Interviewer: What surface does this nanobody cover on its target, a bacterial PTS EIIB type-2 domain-containing protein?

The target sequence is: MAWEETPKPIFFERNTMSSIEAADVKKICLACEAGAGSSLMVKNSLIKKAKKAGLEVEIVHSPATQIPSDADIVVTHQGLAGVAKQSAPDNAVLIQYIMFMNDPSLNKLIKDLAEGNTITST

The starting nanobody is: EVQLVESGGGLVQPGGSLRLSCAASGRTFSNYAFGWFRQAPGKGRELVASIGTSADSTYYPDSVEGRFTISRDNAKRMVYLQMNSLRAEDTAVYYCAAVDVEEEWATEYYWGQGTQVTVSS

Designer: It covers the target's loop from Ile98 to Asp103, the following helix through Lys111, and nearby Lys49, Lys52, His77 and Gln78. The binder's CDR3 loop makes most of the contacts, joined by Tyr59 in CDR2 and framework residues Phe37 and Leu47. Numbering is sequential along each chain, not an antibody scheme. All structures and binding changes here come from a model's assessment of each interface, not from measurements.

Interviewer: Each mutant is built on the best design so far, the incumbent, and compared with it. What does T107R do in CDR3?

Designer: It is predicted to diminish binding sharply. The binder's Thr107 rests against target Asn107 and Lys108, whereas the arginine mutant cannot be placed reliably. A positive charge may be unwelcome beside this helix's lysines.

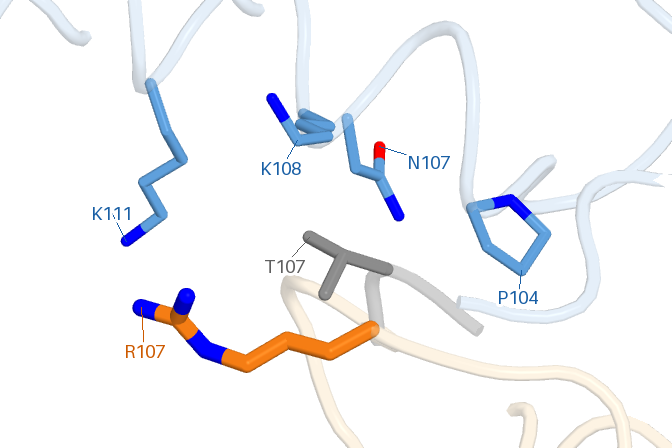
T107R, with the old side chain gray, the new one orange, and target Pro104, Asn107, Lys108 and Lys111 blue. Here and below, any dashes link polar atoms that lie close in one sampled model; the description keeps to bonds found in a majority of the models.

Interviewer: And Y59F, in CDR2?

Designer: Predicted affinity is much lower. The binder's Tyr59 lies against target His77. Phenylalanine removes only the hydroxyl, yet the binding arrangement becomes uncertain, leaving no dependable contacts to explain the drop.

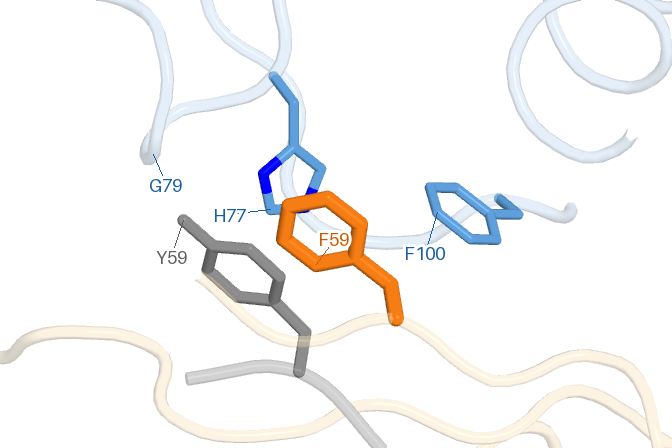
Y59F beside target His77, Gly79 and Phe100.

Interviewer: What about G35Y, in CDR1?

Designer: It comes out far behind in the prediction. The binder's Gly35 only grazes target Met99, and the mutant has no trustworthy placement. There may be no room for a large ring where there was no side chain.

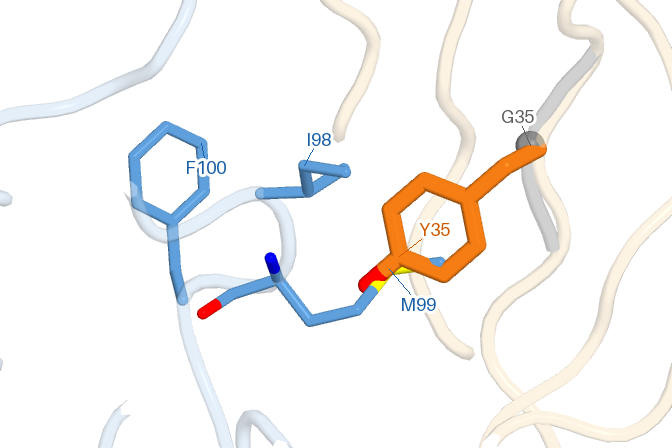
G35Y laid onto the earlier design's pose, with target Ile98, Met99 and Phe100.

Interviewer: How does T107Y fare?

Designer: It is predicted to boost binding greatly and becomes the incumbent. Tyrosine keeps threonine's contacts with target Asn107 and Lys108 and also reaches Lys111. Its uncharged ring plausibly suits the lysines' hydrocarbon stems. Nearby, binder Ala106 gains a backbone hydrogen bond to target Asn102, while binder Glu104 loses its backbone bond to target Asn107 and binder Trp105 leaves Lys111.

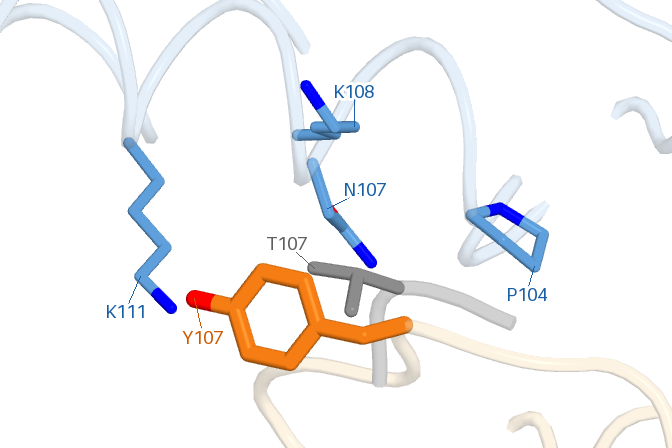
T107Y with target Pro104, Asn107, Lys108 and Lys111.

Interviewer: With Tyr107 carried forward, what does Y109I do in CDR3?

Designer: Predicted binding is much weaker. The binder's Tyr109 sits against target Met99 and Pro104 and hydrogen-bonds to Asp103. Isoleucine keeps the nonpolar contacts and adds target Ile98, but loses that bond. Other contacts shift too: binder Tyr59 trades target His77 for Ser38, and binder Tyr107 loses target Lys108. A branched side chain may seat the nanobody differently from a flat ring.

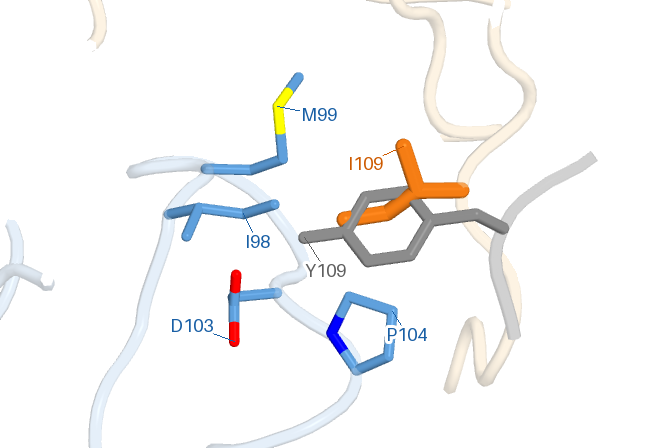
Y109I with target Ile98, Met99, Asp103 and Pro104.

Interviewer: And F34W, in CDR1?

Designer: Predicted affinity is essentially unchanged, so the incumbent stays. Either ring merely brushes target Met99, and the extra bulk finds nothing new to hold.

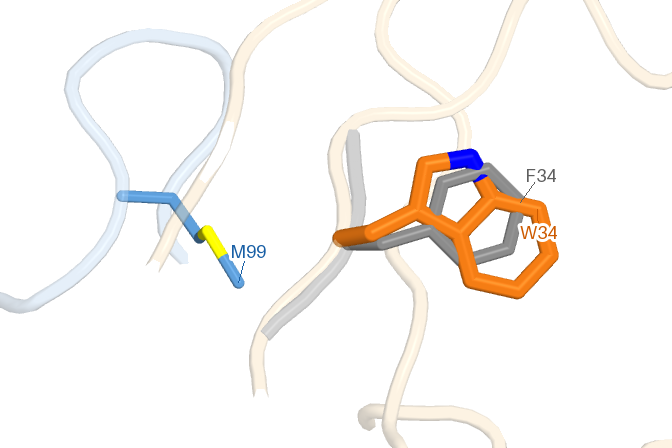
F34W near target Met99, with the old binder laid onto the new pose.

Interviewer: What does Y59F do on this incumbent?

Designer: It comes out about level in the prediction and is not kept. The ring stays against target His77 and exchanges Phe100 for Gly79. The same substitution was very costly in the starting design, so perhaps the binder's Tyr107 makes the interface more tolerant elsewhere.

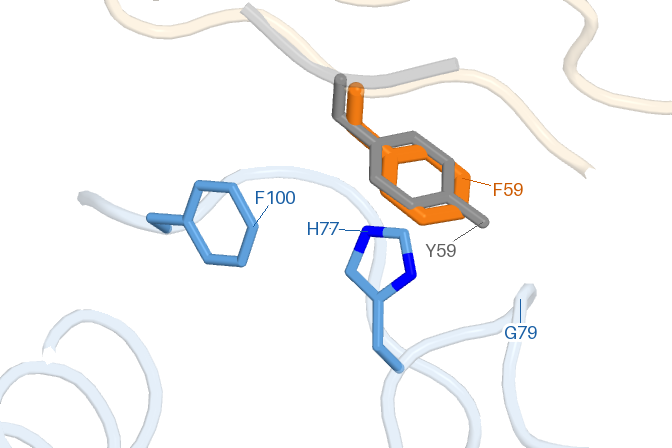
Y59F with target His77, Gly79 and Phe100.

Interviewer: How about Y109W?

Designer: This mutant is predicted to bind more weakly. Tryptophan retains target Met99 and Pro104 and reaches Ile98, but has no hydrogen bond to Asp103. Its larger ring system may fit this patch less comfortably.

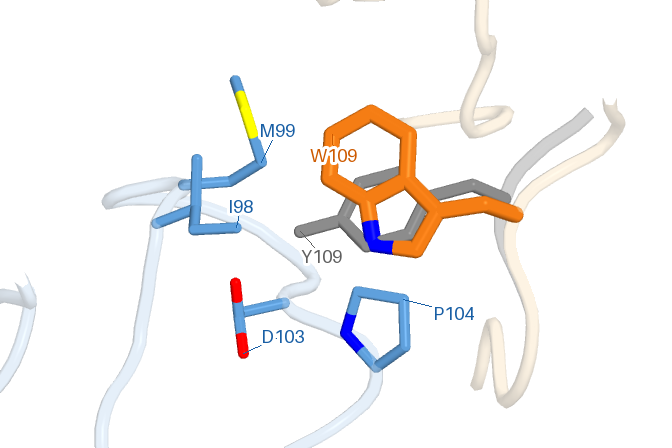
Y109W beside target Ile98, Met99, Asp103 and Pro104.

Interviewer: And Y109F?

Designer: Predicted binding holds steady, and tyrosine stays. Phenylalanine also contacts target Ile98, Met99 and Pro104 without bonding to Asp103. That suggests the hydrogen bond is dispensable, and that isoleucine and tryptophan suffer from their shape or size.

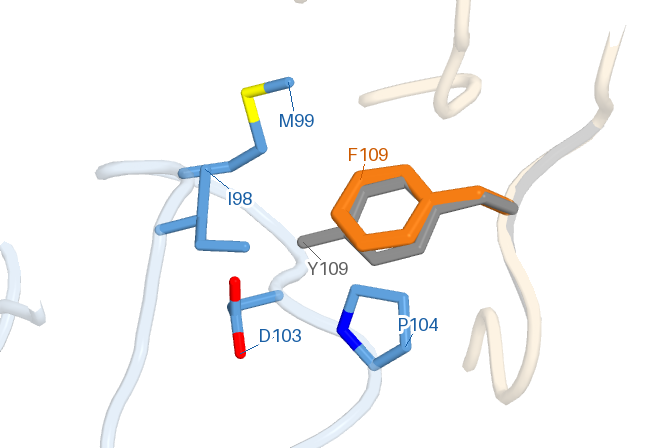
Y109F with target Ile98, Met99, Asp103 and Pro104, the old binder laid onto the new pose.

Interviewer: What happens with F34I?

Designer: The prediction hardly moves, and the substitution is set aside. Isoleucine skims target Met99 just as phenylalanine does. With both smaller and larger hydrophobic residues tolerated, this position seems to contribute little to the interface.

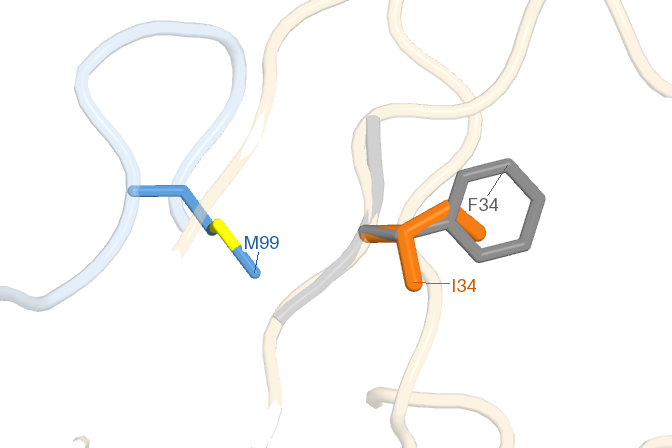
F34I near target Met99, with the old binder superimposed on the new pose.

Interviewer: What about A106S, in CDR3?

Designer: It is predicted to diminish binding substantially. Serine keeps alanine's backbone hydrogen bonds to target Asn102 and Asn107, and binder Tyr109 gains contact with target Ile98. These contacts do not account for the loss.

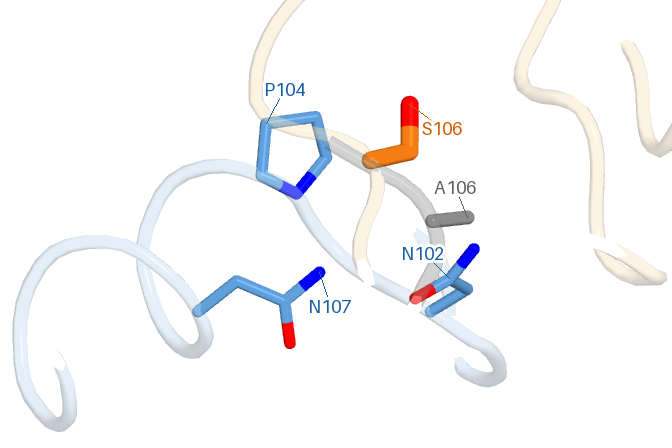
A106S with target Asn102, Pro104 and Asn107.

Interviewer: And E108D, in the same loop?

Designer: Predicted affinity is higher, making this the incumbent. Both acidic side chains make only glancing contact with target Pro104, so the shorter one may act indirectly, by adjusting how the loop sits. Binder Ala33 now meets target Met99, binder Tyr59 meets target Gly79, and binder Val99 shifts from target Pro104 to Asn102. The binder's Tyr109 loses its hydrogen bond to target Asp103, which again looks expendable.

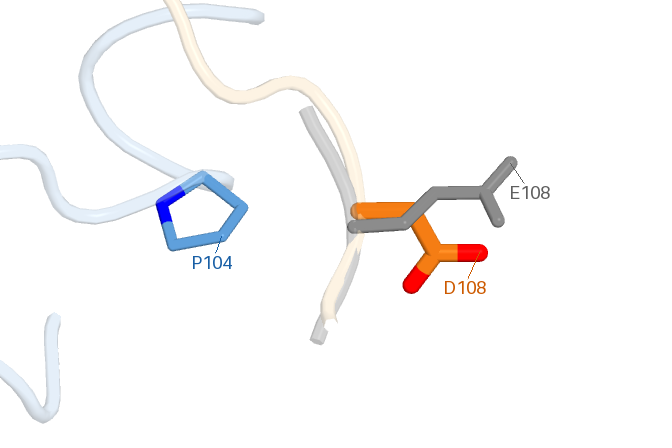
E108D beside target Pro104.

Interviewer: With Tyr107 and Asp108 in the binder, how does A106V fare?

Designer: It falls far behind in the prediction. Valine keeps the backbone hydrogen bond to target Asn107 but loses the one to Asn102, while binder Val99 regains target Pro104. Branching right next to the backbone might strain this part of CDR3.

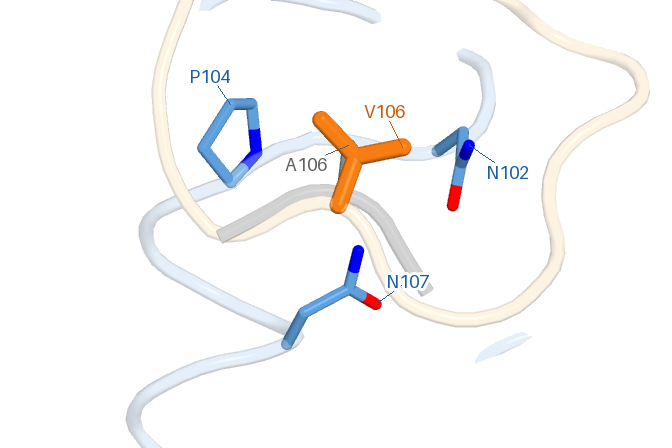
A106V with target Asn102, Pro104 and Asn107.

Interviewer: What does V101I do, also in CDR3?

Designer: Predicted affinity is about the same, so valine remains. Both side chains lean on target Met101, a suitably nonpolar partner, and the extra carbon brings no evident benefit.

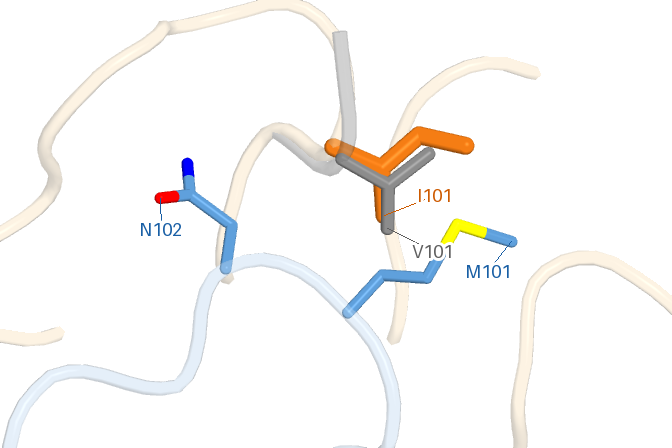
V101I beside target Met101 and Asn102.

Interviewer: And A106L?

Designer: It roughly ties the incumbent in the prediction and is not adopted. Like valine, leucine keeps the backbone bond to target Asn107 and loses the one to Asn102, so that loss alone is unlikely to explain valine's result. Among other shifts, binder Leu47 gains packing against target Gln78 and binder Glu104 loses its backbone bond to target Lys49. Leucine branches farther from the backbone, which may be easier to accommodate.

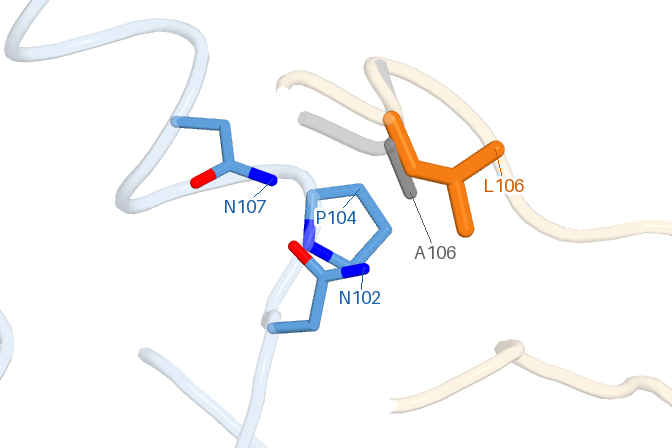
A106L with target Asn102, Pro104 and Asn107.

Interviewer: How about Y107S?

Designer: The mutant is predicted to bind far more weakly. Tyrosine spans target Asn107, Lys108 and Lys111, while serine just brushes Pro104. Binder Tyr109 recovers its bond to target Asp103, and binder Ala33 leaves target Met99. The likely lesson is that a hydroxyl without the ring cannot cover this helix.

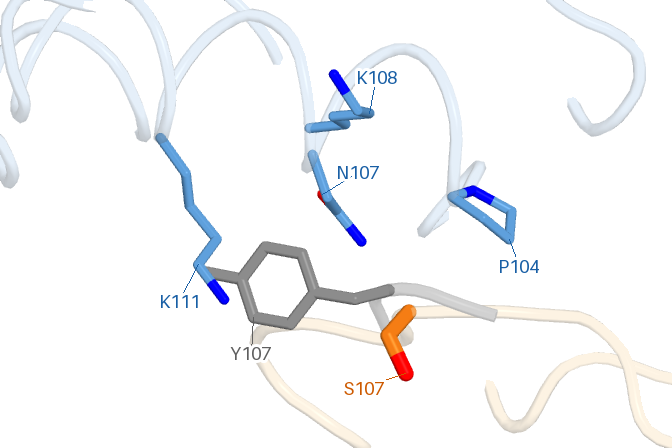
Y107S with target Pro104, Asn107, Lys108 and Lys111.

Interviewer: What happens with E103D, in CDR3?

Designer: Predicted affinity is much lower. Aspartate preserves the charge and the backbone hydrogen bond to target Asn102. However, binder Ala106 loses its own bond to that asparagine, and binder Ala33 and Tyr59 lose target Met99 and Gly79, respectively. Binder Glu104 and Tyr109 regain bonds to target Asn107 and Asp103. The shorter side chain may reshape the loop, but these mixed changes give no clear cause.

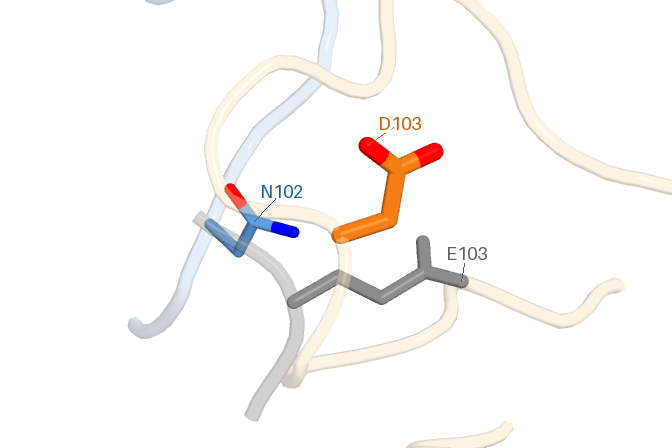
E103D beside target Asn102.

Interviewer: And A106Q?

Designer: It is predicted to bind more tightly and becomes the incumbent. Glutamine keeps the backbone bond to target Asn107 and gives up the one to Asn102. Binder Val99 moves from target Asn102 to Pro104, and binder Ala33 leaves target Met99. A long polar side chain, unbranched near the backbone, may suit these asparagine-rich surroundings, though its contacts match leucine's and do not explain the gain.

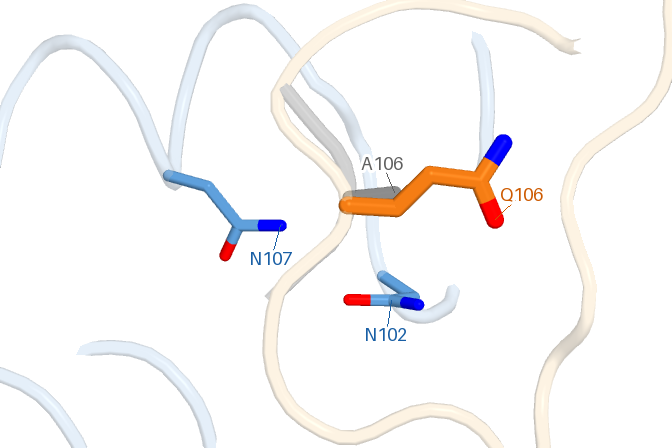
A106Q with target Asn102 and Asn107.

Interviewer: Which design is best overall?

Designer: The one carrying A106Q, T107Y and E108D. Its predicted binding is far stronger than the starting nanobody's, and its interface is modelled with confidence.

Its sequence is: EVQLVESGGGLVQPGGSLRLSCAASGRTFSNYAFGWFRQAPGKGRELVASIGTSADSTYYPDSVEGRFTISRDNAKRMVYLQMNSLRAEDTAVYYCAAVDVEEEWQYDYYWGQGTQVTVSS

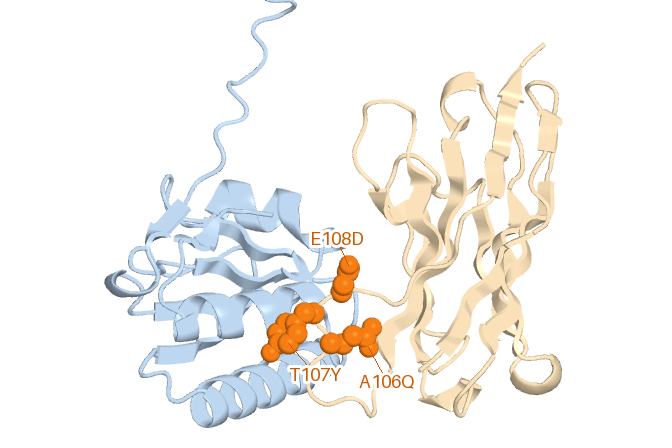
The final complex, with the target pale blue, the binder pale orange, and the side chains changed by A106Q, T107Y and E108D as orange spheres.

Interviewer: What does this target want from a binder?

Designer: The predictions favor a CDR3 that follows the target's loop and helix. Binder Val99, Val101 and Tyr109 cover the nonpolar target residues Met99, Met101 and Pro104. Backbone hydrogen bonds join binder Asp100 and Glu103 to target Asn102. Binder Glu104 forms a salt bridge with target Lys52, and binder Trp105 lies against target Lys49, Asn107 and Ile110. Outside CDR3, binder Phe37 and Leu47 cover target Ile98, while binder Tyr59 meets target His77. Many of these positions are never varied, so their preferences remain open.

Among the binder positions that are varied, the predictions favor tyrosine at 107 against the helix's lysines, a single aromatic ring at 109, glutamine at 106, aspartate at 108 and glutamate at 103. Positions 34 and 101 accept the hydrophobic alternatives tried, and the value of the hydroxyl at 59 depends on the rest of the design. The predictions argue against arginine or serine at 107, serine or valine at 106, isoleucine or tryptophan at 109, a shorter acid at 103, and a bulky tyrosine in place of Gly35.